The target is a DUF7226 domain-containing protein from Chloroflexus, of which the sequence here may represent a single domain. Its binding site is largely helical, with contributions from strands and loops, and mixes arginines and other polar residues with nonpolar surface.

Target sequence: MMLTTADIPQADVLWDVARVAEAIARGRMTAEEIGAYLGAKGQRQGLYYMQAARIIGLIEISEQTETAQLTKFGLAFTRYNRADQRSALRRQLLRYEPTRSVIAALRNAPEGLSRNDVARILQQLAPLAESTAQRRASTVTAWLTEIGLADWRDDRLYYCGPSLPLPLPATPHNSASFAPGV

Starting minibinder, 74 residues: MSRAEIEILLDLARDDEAFFASLTPEERRVLQRFMLFPSSSSSSSSGGSGDSSQREFDALLRDLAQKYLAARAQ

Predicted complex (target, then binder):
Amino acid sequence: MMLTTADIPQADVLWDVARVAEAIARGRMTAEEIGAYLGAKGQRQGLYYMQAARIIGLIEISEQTETAQLTKFGLAFTRYNRADQRSALRRQLLRYEPTRSVIAALRNAPEGLSRNDVARILQQLAPLAESTAQRRASTVTAWLTEIGLADWRDDRLYYCGPSLPLPLPATPHNSASFAPGV
Amino acid sequence: MSRAEIEILLDLARDDEAFFASLTPEERRVLQRFMLFPSSSSSSSSGGSGDSSQREFDALLRDLAQKYLAARAQ
Repeated sequence: MMLTTADIPQADVLWDVARVAEAIARGRMTAEEIGAYLGAKGQRQGLYYMQAARIIGLIEISEQTETAQLTKFGLAFTRYNRADQRSALRRQLLRYEPTRSVIAALRNAPEGLSRNDVARILQQLAPLAESTAQRRASTVTAWLTEIGLADWRDDRLYYCGPSLPLPLPATPHNSASFAPGV
Repeated sequence: MSRAEIEILLDLARDDEAFFASLTPEERRVLQRFMLFPSSSSSSSSGGSGDSSQREFDALLRDLAQKYLAARAQ
């Protein structure tokens, strides 16, 4: 349980999260600008979609300037066609929390997970109120179904992704995989 | 109020559109920073040189959480 609420996404439309990268490539930098780019969303929704884009490694946000810029992955992503973008998003969801933890649970649950089960997993990862956990579970399950890693059957979510071991985990925070001993 | 309680309250507060609209520009920046940057203090080492900036931010988060509680009480 090492995450904060800022690490759990609330942005149901995965392809709009992908469009955050497009917005930044076109010179948008703030939550209000990004929200407007995504179809007249306001500043609050822009913040949620920026958070989601950061969570899956598309962008980084400077604390000093509070502006967004593309990561190396994000820049490459904006140049991919739709099929390659889909494959790239699949890989990010397998590597990044919280989707990685939910995927791991799905792979160990032949009976599937209810939406409430997913919300409980998110609450184990971060301090979330119940109503918030349910909304964040809606986001996570929407992402997994959109990208073909899970599917709903009779109100239970089942894993339908690859059976190979999960790739090495990643974090959106700087070079966490490089540990210089600080 | 514990840091975990503050985080839960601010998570509820950011999902409240009317409350968000009522905030001053400075208060919105505090909430925006909370939304975008994970709090390193929740996973916490006990020692932090340079802590005065973090303590100031934590105090602003606490004030904002208390403002939200007051707004809910009405």

All structures and effects on binding are computational estimates, and none has been tested by experiment. Every substitution is made in the binder, on the best design so far, called the template.

Round 1 makes L12E in helix 1, where the leucine packs against target A129. The modelled interface improves greatly, and L12E enters the template. Glutamate keeps the A129 contact, while binder D15 gains packing on target T132 and binder R33 a hydrogen bond to the backbone of target E63. E12 forms no salt bridge, so its own contacts do not explain the gain, although an acidic group may suit the neighborhood of target R135 and R136.

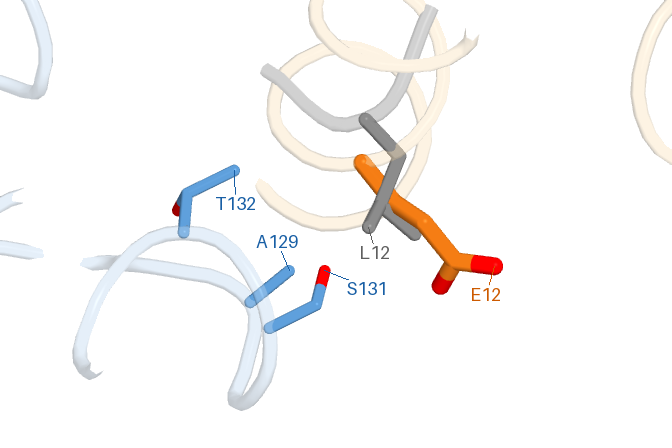
L12E near target A129, S131 and T132, with the old side chain in gray, the new one in orange and target residues in blue. Only one of the repeated predictions is pictured each time, with dashes for its possible hydrogen bonds; a bond that most other predictions lack is treated as absent in the text.

Round 2 tests D15T, also in helix 1. The aspartate forms salt bridges with target R44 and R135, hydrogen-bonds to Q10 and Y48, and packs on T132 and R135. The substitution is predicted to be damaging and is discarded. Threonine retains only the T132 contact, probably because a neutral hydroxyl cannot replace a carboxylate between two arginines.

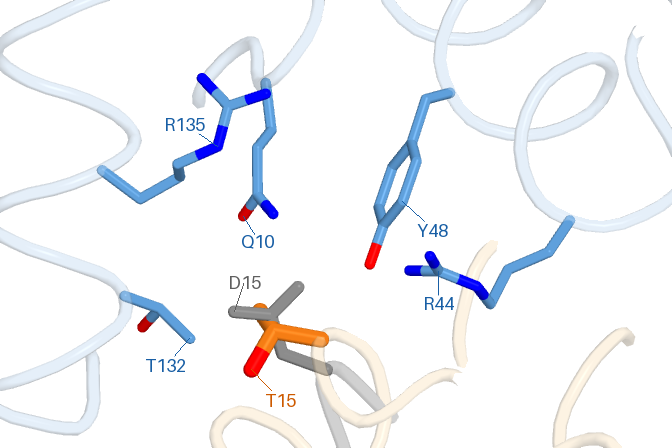
D15T with target Q10, R44, Y48, T132 and R135.

In round 3, L36P replaces a helix 3 leucine that lies against target L47, I61 and E66 and whose backbone hydrogen-bonds to R54. The modelled interface deteriorates severely, so leucine stays. No reliable binding arrangement emerges, leaving no new contacts to interpret. Proline plausibly distorts the helix as well as removing a side chain suited to this hydrophobic patch.

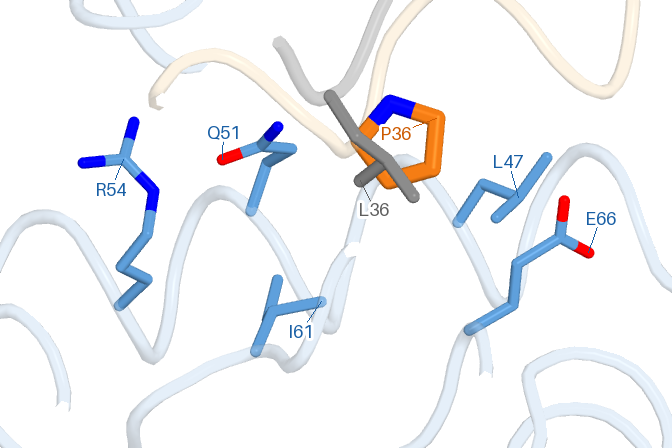
L36P with target L47, Q51, R54, I61 and E66.

Round 4 lengthens a helix 1 side chain with D11E. The aspartate hydrogen-bonds to target T5, T132 and the A129 backbone, packs on L128 and T132, and forms a salt bridge with R136. The change is predicted to be highly damaging and is not kept. Glutamate merely rests against target T5. Since the charge is unchanged, the likely problem is geometry: one extra methylene moves the carboxylate out of register with its partners.

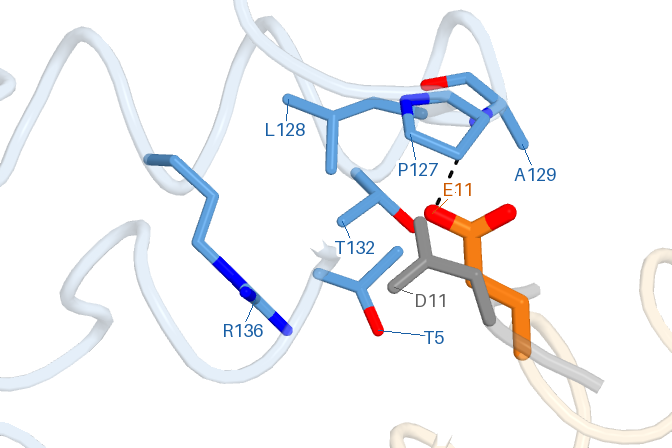
D11E with target T5, P127, L128, A129, T132 and R136.

Round 5 introduces F20L in helix 2, where the phenyl ring lies against target R44. It is predicted to be tolerated without benefit, and the template keeps phenylalanine. Leucine also packs on R44, suggesting that this contact does not require an aromatic ring.

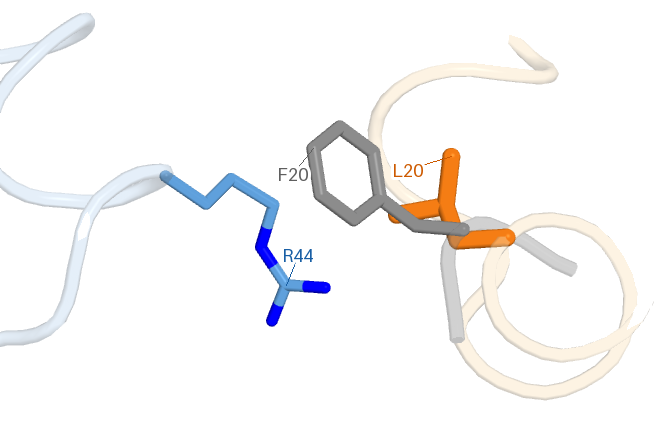
F20L beside target R44.

Round 6 returns to the aspartate that bridges target R44 and R135 and hydrogen-bonds to Q10 and Y48, this time with D15P. The modelled interface deteriorates, and D15 is retained. Proline packs on target T132 and R135 and makes a backbone hydrogen bond to R44, but both salt bridges disappear. As with threonine, loss of the carboxylate is the simplest explanation.

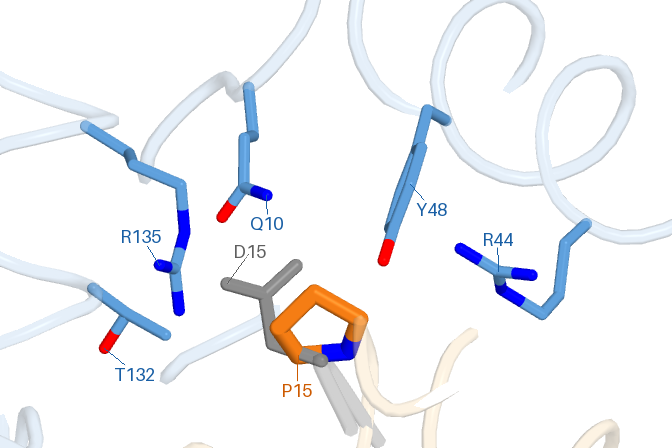
D15P with target Q10, R44, Y48, T132 and R135.

Round 7 places a large aromatic group in helix 1 with E12W, replacing the glutamate that touches target A129. This is predicted to be strongly damaging and is rejected. Tryptophan still packs on A129, so the contacts again offer little explanation. Both leucine and tryptophan fare much worse than glutamate, which suggests that polarity or negative charge matters more here than hydrophobic bulk.

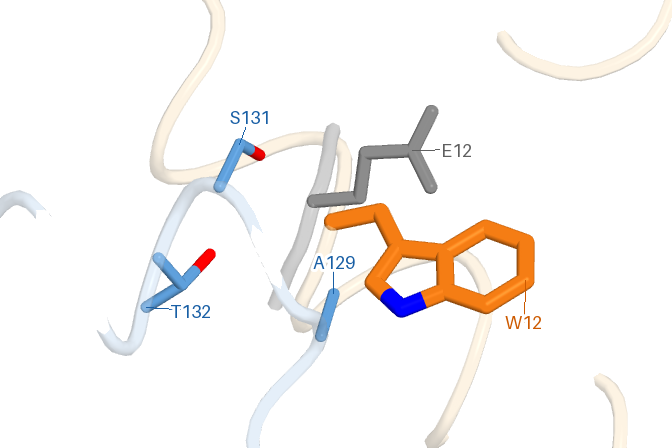
E12W near target A129, S131 and T132.

Round 8 combines R14T/Q32R. In helix 1, R14 packs on and hydrogen-bonds to target Y48 but sits near the like charge of target R136. In helix 3, Q32 hydrogen-bonds to target Q43 and packs on L47. The pair is predicted to be advantageous, and both substitutions join the template. T14 hydrogen-bonds to target Q10 and, through backbone interactions, to R44 and Y48. R32 preserves the glutamine's contacts and adds a salt bridge with target E66. Some contacts are lost, including the hydrogen bond from binder D15 to target Q10. Relieved repulsion and the new ion pair could both contribute, but neither substitution is tested alone.

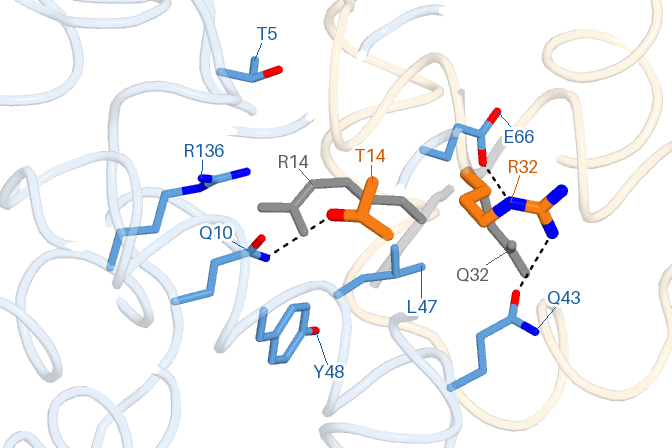
R14T/Q32R with target T5, Q10, Q43, L47, Y48, E66 and R136.

Round 9 makes F37L in the loop after helix 3, where phenylalanine packs on target I61 and E63. The modelled interface is of similar quality, and the template is unchanged. Leucine reaches the same two residues, so either nonpolar side chain appears able to cover this surface.

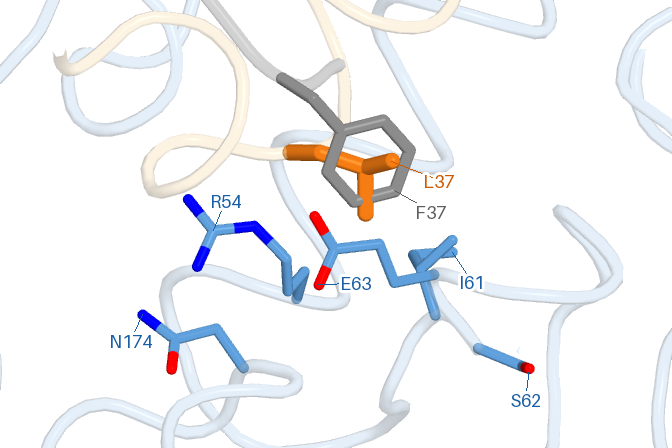
F37L with target R54, I61, S62, E63 and N174.

In round 10, I6T alters a helix 1 residue with no persistent target contact. The substitution is predicted to be neutral and is not adopted. Threonine likewise stays clear of the target. Nearby, binder E7 gains hydrogen bonds to target T5 while binder D11 loses its bond to the A129 backbone, shifts that may offset each other.

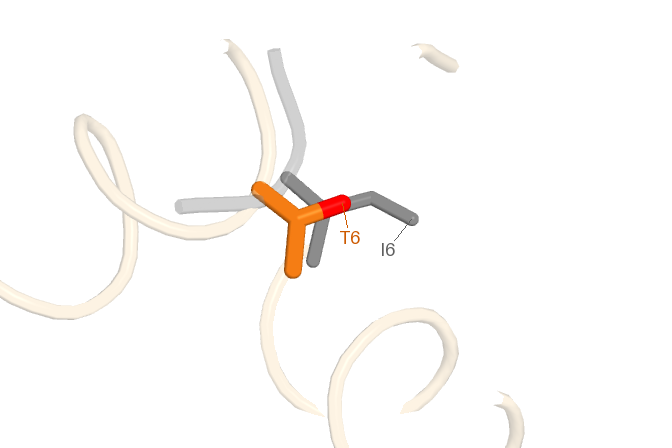
I6T, with no target residue close enough to be drawn.

Round 11 tests R28L in helix 3, at an arginine that only grazes target Q43. Predicted binding is essentially unchanged, and arginine remains. Leucine is just as marginal a contact, which probably explains why the charge can be removed at little cost.

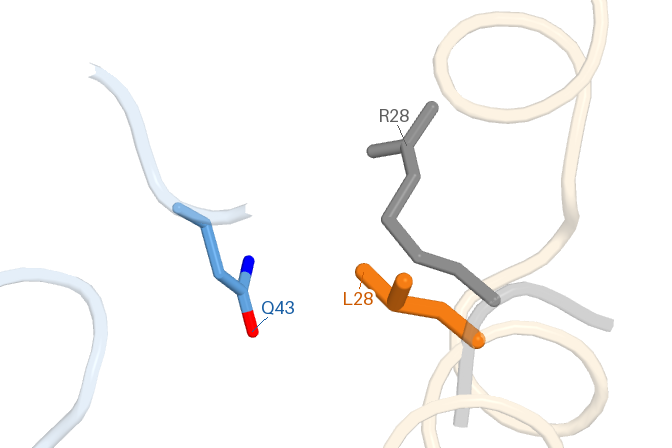
R28L beside target Q43.

Round 12 makes A4Q early in helix 1, where alanine has no stable contact with the target. It is predicted to be tolerated, but brings no gain and is set aside. The longer glutamine brushes target P127, apparently too lightly to matter.

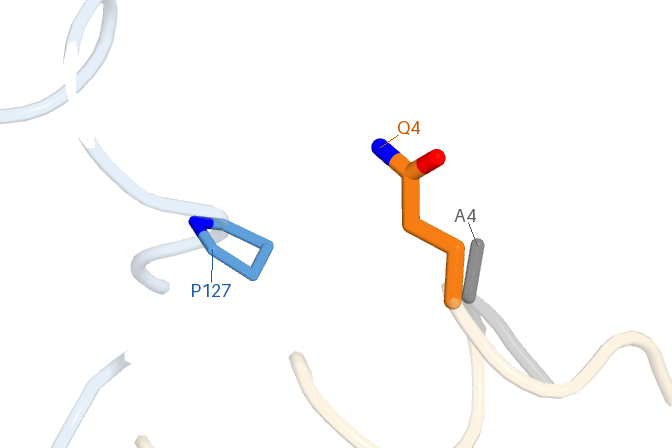
A4Q beside target P127.

Round 13 introduces S41A in the serine-rich loop, at a residue that does not consistently reach the target. The modelled interface neither improves nor deteriorates, so the template stands. Alanine makes only glancing contact with target E63, and the lost hydroxyl seems dispensable.

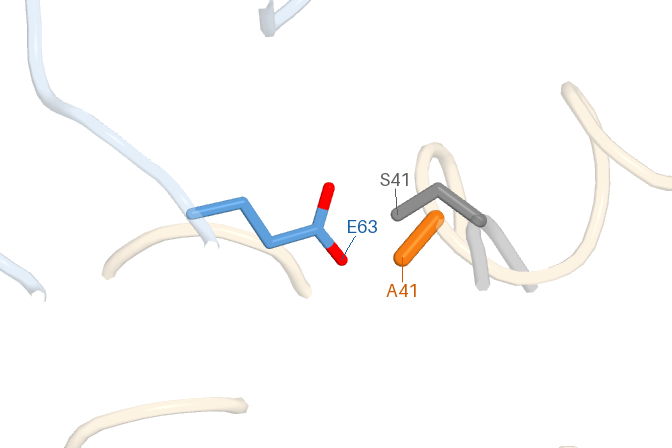
S41A beside target E63.

Round 14 changes the neighboring serine, also without a lasting target partner, through S42G. The predicted effect is neutral, and glycine is not carried forward. It just reaches target E63, and any added flexibility appears unimportant in a loop that is probably mobile already.

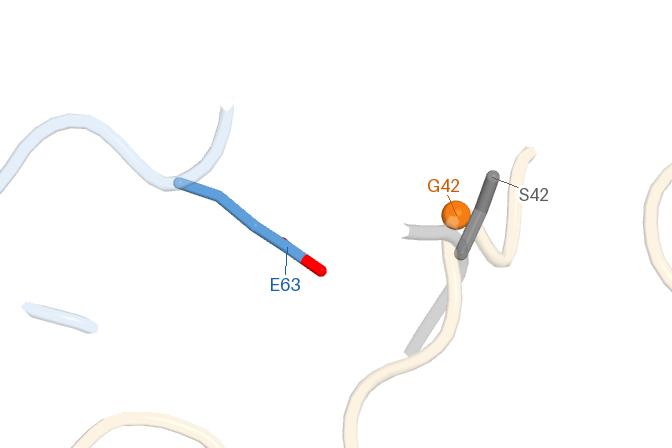
S42G beside target E63.

Round 15 pairs S39P/S41A in the same loop, where S39 lightly touches target T4 and S41 has no regular contact. The combination is predicted to be tolerated with no advantage, and neither change is kept. Neither new residue holds a contact with the target, consistent with this stretch contributing little to the interface.

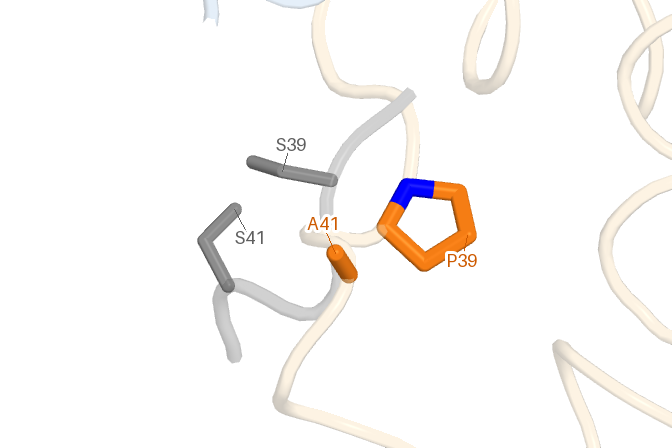
S39P/S41A, with the old binder laid onto the new pose and no target residue close enough to be drawn.

The best design overall is the round 8 template, carrying L12E/R14T/Q32R. Its interface is modelled with confidence, and it is predicted to bind far better than the starting design.

Final sequence: MSRAEIEILLDEATDDEAFFASLTPEERRVLRRFMLFPSSSSSSSSGGSGDSSQREFDALLRDLAQKYLAARAQ

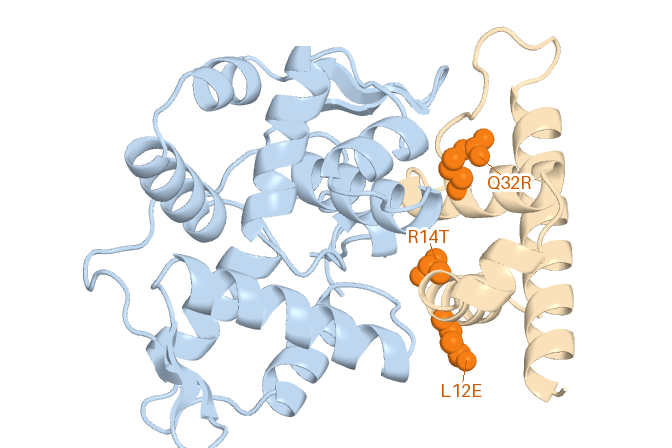
The final complex, with the target in pale blue, the binder in pale orange and side chains that differ from the start as orange spheres.

Against this target, the predictions favor an acidic face on binder helix 1. Position 11 calls for aspartate specifically, fitted among target T132, R136 and the A129 backbone. Position 15 favors a carboxylate that engages target R135 and Y48, and position 12 favors glutamate over leucine or tryptophan. A small polar residue at 14 and an arginine at 32, which reaches target E66, are favored as a pair.

The other main anchor is nonpolar, with binder M35 and L36 covering target L47 and its neighbors, and either phenylalanine or leucine serving at 20 and 37. Binder I8 on the target loop from P127 to A129, and salt bridges from binder E17 to target R44 and binder R33 to target E63 and E66, also support the modelled interface, although these positions and M35 are not varied. The predictions argue against lengthening D11, neutralizing D15, placing hydrophobic bulk at 12 or putting proline at 36, while the changes tried at peripheral positions 4, 6, 28, 39, 41 and 42 make little difference.